A minibinder against an antirestriction protein from Enterobacterales

The surface covered by this 92-residue minibinder is formed by helical segments of an Enterobacterales antirestriction protein and the loop between them, where nonpolar side chains lie among polar ones. All structures and binding outcomes described here are computed, with no experimental measurement behind them.

Target sequence: MKIASQNTTALSSATAPGNDQSRLVATLIPDEQRISFWPQHFGLIPQWVTLEPRVFGWMDRLCENYCGGIWNLYTLNNGGAFMAPEQDEDDDETWVLFNAMNGNRAEMSPEAAGIATCLMTYSHHACRTENYAMTVHYYRLRDYALQHPECSAIMRIID

Starting binder sequence: NRISIPGMSPEEFVEKLEKLIKVAERAVDNPTEETTNELIKELEKMGLDEVDPVSESFANAVKTFLSEDNYELLSAVLAMFLRYLKSVLKQQ

Folding the sequences together gives this model.
Amino acid sequence: MKIASQNTTALSSATAPGNDQSRLVATLIPDEQRISFWPQHFGLIPQWVTLEPRVFGWMDRLCENYCGGIWNLYTLNNGGAFMAPEQDEDDDETWVLFNAMNGNRAEMSPEAAGIATCLMTYSHHACRTENYAMTVHYYRLRDYALQHPECSAIMRIID
Amino acid sequence: NRISIPGMSPEEFVEKLEKLIKVAERAVDNPTEETTNELIKELEKMGLDEVDPVSESFANAVKTFLSEDNYELLSAVLAMFLRYLKSVLKQQ
């Protein structure tokens, strides 16, 4: 079952700005805590053991030029968690992602590519397992992606 | 992070954890119903799964994959659990 992400006819948001959502912060997980990341944050989800290799599989699928590298692990202050490729501060490298399922292409930083890839992984695993905790992780990361400087590129890929 | 179990001295915890690691190594080396059940039994006897949520998550995954005869994922999660247990010991 695909997570219902469609906004069905409204092009306007009747929102007053929600100030709590404007302050989502990603915190890098230290190296010594990497081994506990998946069971700690995703341990209630069926087959959480497969999440990391599925993220790598989605990156391979979405980014033709992806050739591996080091990924960092992050927690979000809304309770979400994700991983993304490491990128040096002064590195302007961008990657081109293509989602064959919707035909969309977008250029983005490796970090944004990691966020898009995790969103694809989480949504498909949520459908596969029909698991509420996986769906919650998807929306927590999506909220973070909505405030990301590269939001447009990320949303284009996961649309 | 350091883990403690009520009623168990730090020295006893290290001793029990070292024994648990040896049992986990046998399960990783030869993942069968027998070796896996031995690991779960030792874990529950020690009580680590009752005080450490990460150990509980690993234990639940191990039990699930064993019950499903999913030996591919069982082998993977046993290897992950062993590495985690070793990291806990190092932090003591």

The binder meets the target through its third and fourth helices. Each step makes one or more replacements in the reference, meaning the best design so far, and is judged against it.

Step 1. Tyrosine in place of Phe58, with serine in place of Ala79, makes predicted binding far weaker. In helix 3, the new ring still rests on target Pro39 and Trp48, and binder Ser57 gains contact with target Gly43. Position 79, in helix 4, has no steady contact before or after. The contacts do not explain the loss, and neither replacement is kept.

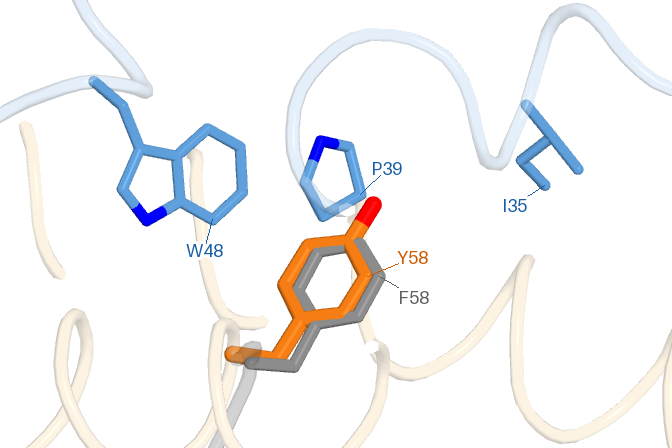
Tyrosine (orange) in place of binder Phe58 (gray), with target Ile35, Pro39 and Trp48 (blue). Here and below, any dashes link polar atoms that lie close in one sampled model; the description keeps to bonds found in a majority of the models.

Step 2. Within the binder, tyrosine in place of Phe65 increases predicted affinity for the target. Both rings lie against target Gln47 and Val49 from helix 3. The added hydroxyl may suit the polar surroundings of the glutamine, although no new hydrogen bond appears. This variant becomes the reference.

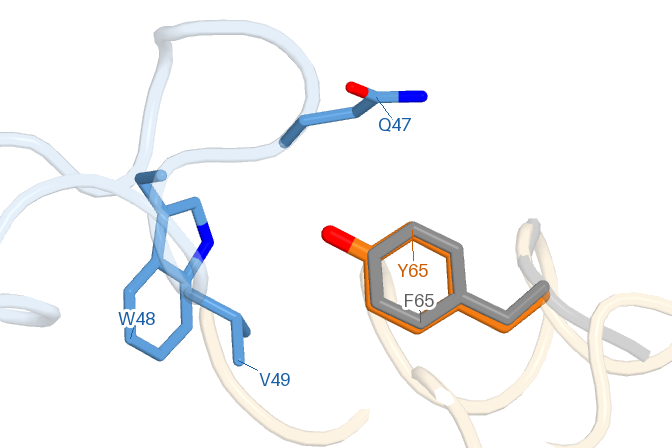
Tyrosine in place of binder Phe65, with target Gln47, Trp48 and Val49.

Step 3. With tyrosine in place of Phe58 as the only replacement, affinity is expected to fall sharply. Contact with target Pro39 and Trp48 persists, while binder Leu73 loses target Gln47. The hydroxyl is thus harmful even without Ser79, perhaps because it crowds a nonpolar site or is buried without a partner. Phe58 stays.

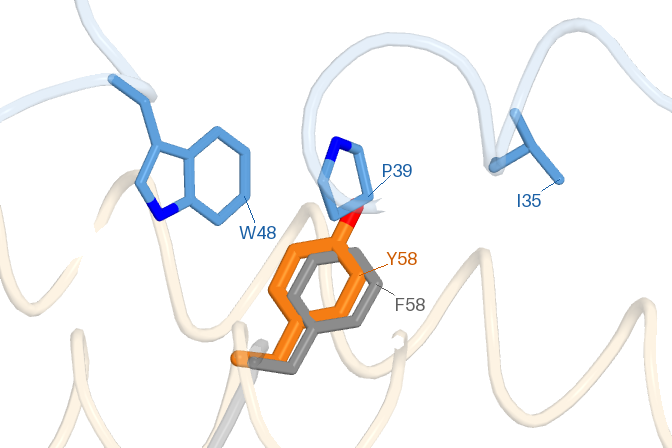
Tyrosine in place of binder Phe58, beside target Ile35, Pro39 and Trp48.

Step 4. Leucine in place of Ala76 is predicted to give a poorer binder than the reference. The alanine, in helix 4, only grazes target Val49, whereas leucine settles against it. The added contact does not account for the decline, though the larger side chain may be awkward among its present neighbours. The reference is unchanged.

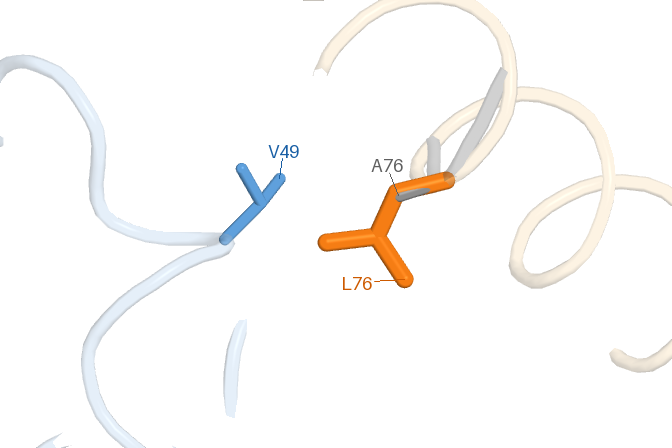
Leucine in place of binder Ala76, with target Val49.

Step 5. When methionine is introduced in place of Tyr84 and tryptophan in place of Ser87, the modelled complex is far weaker. In helix 4 of the reference, Tyr84 covers target Ile35 and Ser36, and Ser87 brushes Ile35. The variant cannot be placed reliably on the target, and the loss of one ring cannot be separated from the addition of another. Both replacements are dropped.

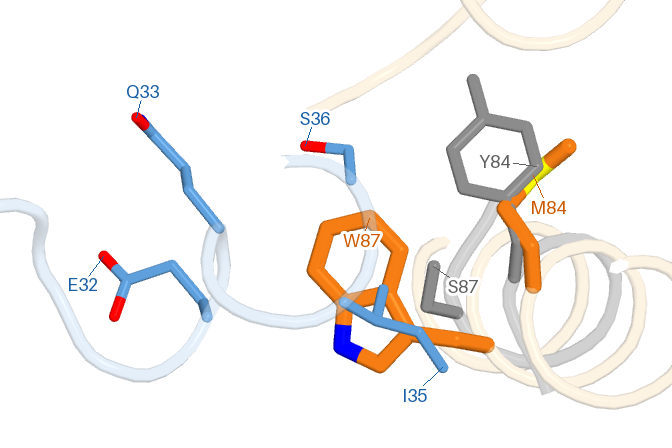
Methionine and tryptophan in place of binder Tyr84 and Ser87, with target Glu32, Gln33, Ile35 and Ser36.

Step 6. For isoleucine in place of Tyr65 and leucine in place of Val77, the prediction is much worse binding. Position 65 loses its hold on target Gln47 and Val49, while position 77, in helix 4, keeps Val49 but trades target Trp48 for Thr50. The binder shifts, and its Leu73 leaves Gln47. Isoleucine may lack the ring's reach, and leucine may push the helix aside. Neither is retained.

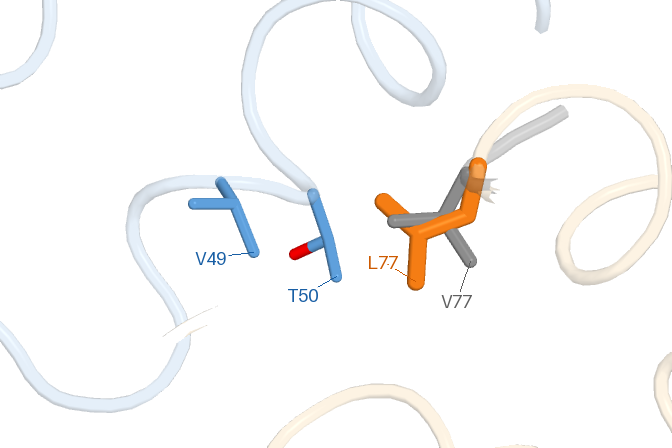
Leucine in place of binder Val77, with target Val49 and Thr50 and the old binder laid onto the new pose.

Step 7. Proline in place of Ser57, with glutamate in place of Tyr84, makes computed binding far weaker. Ser57, in helix 3, touches target Pro39 and hydrogen-bonds to its backbone, but the variant has no dependable pose for comparison. Proline could distort the helix, and glutamate would bring a charge beside nonpolar target Ile35. The reference stands.

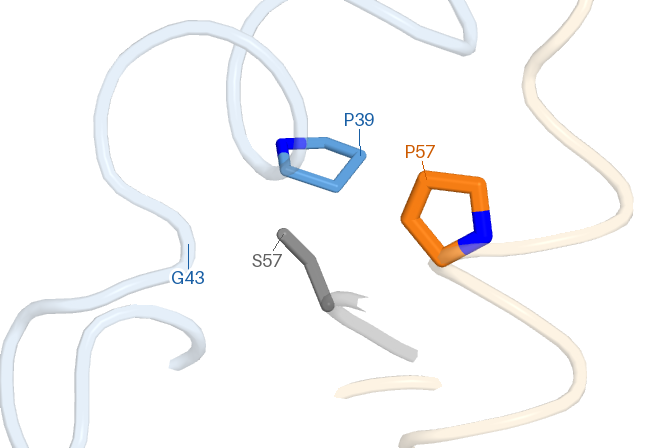
Proline in place of binder Ser57, with target Pro39 and Gly43.

Step 8. Within the binder, aspartate in place of Ser57 and isoleucine in place of Tyr84 greatly decrease predicted affinity. The binding geometry is again uncertain. A charged aspartate cannot donate a hydrogen bond to the carbonyl of target Pro39 as serine can, and isoleucine lacks tyrosine's broad face. Either could be responsible, and both are discarded.

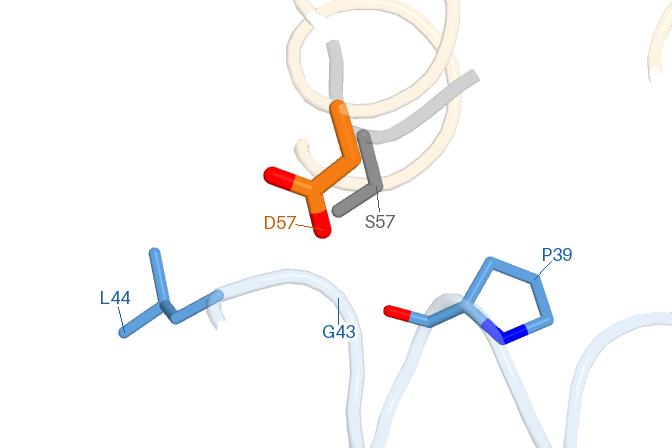
Aspartate in place of binder Ser57, with target Pro39, Gly43 and Leu44 and the variant laid onto the earlier design's pose.

Step 9. With tyrosine in place of Leu73 and glutamine in place of Val77, affinity is expected to drop steeply. In the reference, Leu73 of helix 4 meets target Gln47 and Thr50, and Val77 meets target Trp48 and Val49. No trustworthy arrangement emerges for the variant. Extra bulk at 73 or a polar amide at 77 may be at fault, and the pair is set aside.

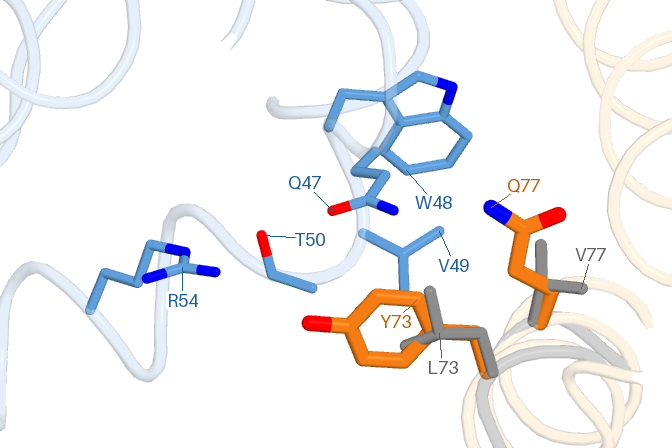
Tyrosine and glutamine in place of binder Leu73 and Val77, laid onto the earlier design's pose, with target Gln47, Trp48, Val49, Thr50 and Arg54.

Step 10. Glutamine in place of Tyr84 is predicted to give a far poorer binder than the reference. This replacement alone leaves the pose unresolved, which suggests that the ring over target Ile35 and Ser36 anchors helix 4. Its removal could also explain steps 5, 7 and 8, so the accompanying replacements there cannot be judged individually. Tyr84 stays.

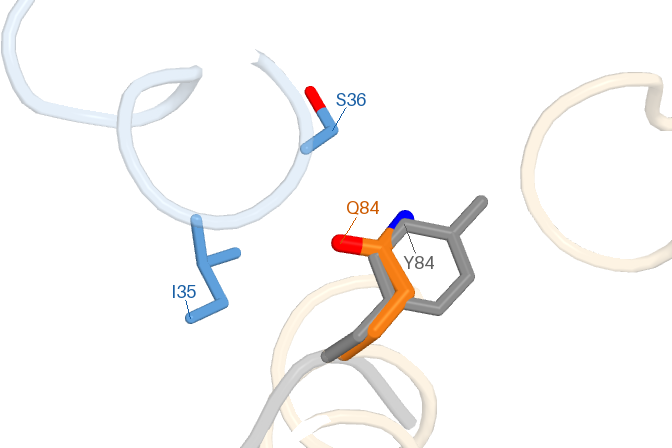
Glutamine in place of binder Tyr84, with target Ile35 and Ser36.

Step 11. When isoleucine is introduced in place of Phe58, the modelled complex is much weaker. Isoleucine keeps target Pro39 but no longer reaches Trp48. Binder Ser57 also loses its hydrogen bond, and Leu73 parts from target Gln47. Together with step 3, this implies that the site needs a ring's reach without a polar tip. Phe58 is retained.

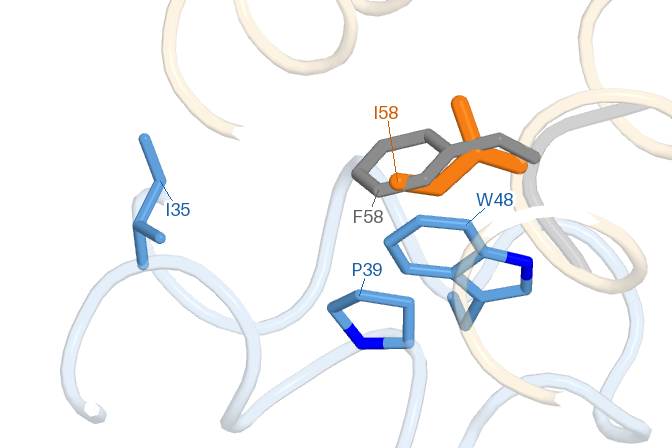
Isoleucine in place of binder Phe58, with target Ile35, Pro39 and Trp48.

Step 12. For valine in place of Tyr65, the prediction is far worse binding. Valine makes no lasting contact where the ring met target Gln47 and Val49, and binder Leu73 switches from Gln47 to Val49. Like isoleucine in step 6, a short, branched side chain seems unable to span the gap. The reference keeps Tyr65.

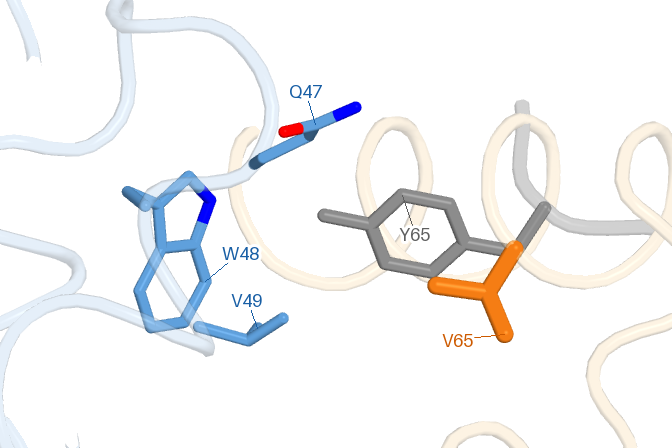
Valine in place of binder Tyr65, with target Gln47, Trp48 and Val49.

Step 13. Isoleucine in place of Val62, with alanine in place of Val77, makes predicted binding stronger. Position 62, in helix 3, has no steady target contact in either form. Ala77 only skims target Val49, where valine pressed on both Trp48 and Val49, so the contacts do not explain the gain. Alanine may let the helix seat more comfortably, or isoleucine may improve the binder's internal packing. Both enter the reference.

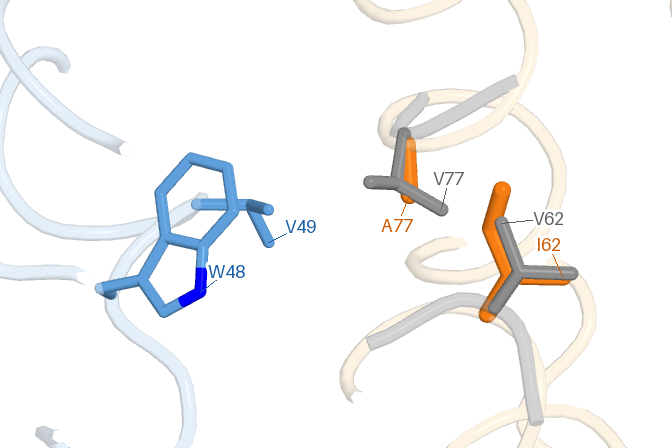
Isoleucine and alanine in place of binder Val62 and Val77, with target Trp48 and Val49.

Step 14. Within the binder, aspartate in place of Asn1 and lysine in place of Arg83 leave predicted affinity about the same. The terminal loop gives up a faint contact with target Gln33. In helix 4, lysine lies on target Ile35 as arginine did, presumably because both offer a long aliphatic stem. Neither replacement is carried forward.

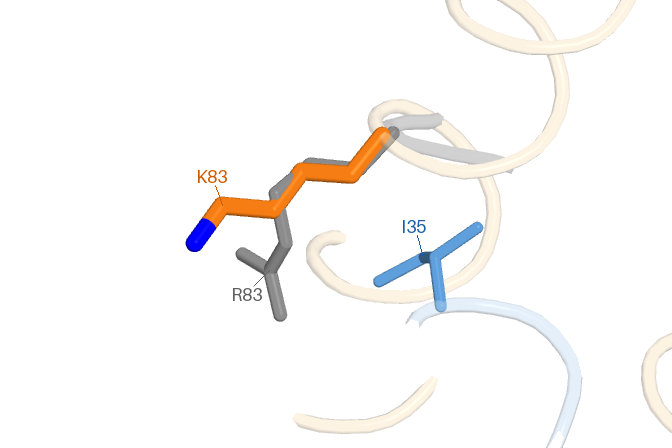
Lysine in place of binder Arg83, with target Ile35.

Step 15. When isoleucine is introduced in place of Ser57 and leucine in place of Ala76, the modelled complex is tighter. Ile57 gives up the hydrogen bond but keeps contact with target Pro39 and extends to Gly43 and Trp48, while Leu76 reaches target Val49. Binder Val54 and Tyr65 lose target Gln40 and Gln47, respectively. Since Leu76 alone is unfavourable in step 4, either Ile57 outweighs its cost or the changed surroundings, including the smaller Ala77, now accommodate it. Both replacements are kept.

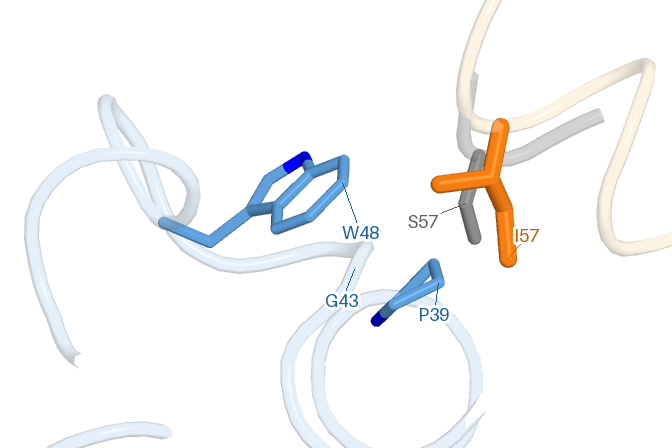
Isoleucine in place of binder Ser57, with target Pro39, Gly43 and Trp48.

The design from step 15 is the best overall and is predicted to bind far better than the start. It carries Ile57, Ile62, Tyr65, Leu76 and Ala77, and its confidently modelled interface includes a hydrogen bond from binder Gln91 to the backbone of target Glu32.

Final binder sequence: NRISIPGMSPEEFVEKLEKLIKVAERAVDNPTEETTNELIKELEKMGLDEVDPVSEIFANAIKTYLSEDNYELLSLALAMFLRYLKSVLKQQ

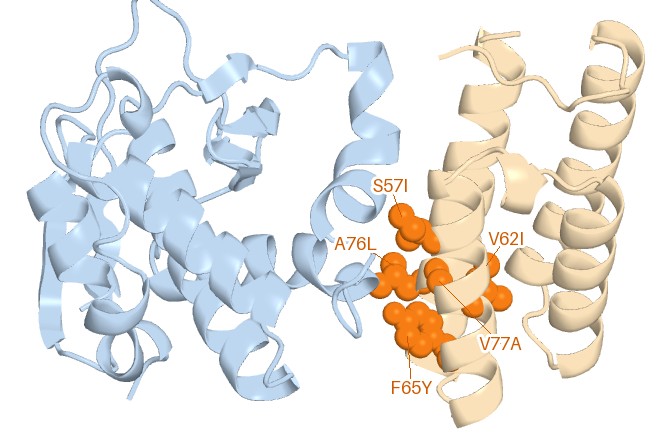
The whole final complex, with the target pale blue, the binder pale orange and side chains that differ from the start as orange spheres.

The predictions favour a largely nonpolar binder face over target Ile35, Pro39, Trp48 and Val49, carried by aromatic side chains: phenylalanine at 58 against Pro39 and Trp48, tyrosine at 65 against Val49, and tyrosine at 84 against Ile35. Binder Val54, Ala61, Leu73 and Met80 complete this face, and arginine or lysine appears to serve at 83. Ile57 with Leu76, and Ile62 with Ala77, are favoured as pairs, with no member shown to help alone. The predictions argue against tyrosine or isoleucine at 58, short branched residues at 65, loss of the ring at 84, and leucine at 76 on its own beside Val77. Larger or polar residues at 77, and proline or aspartate at 57, also warrant caution, although they appear only alongside other replacements.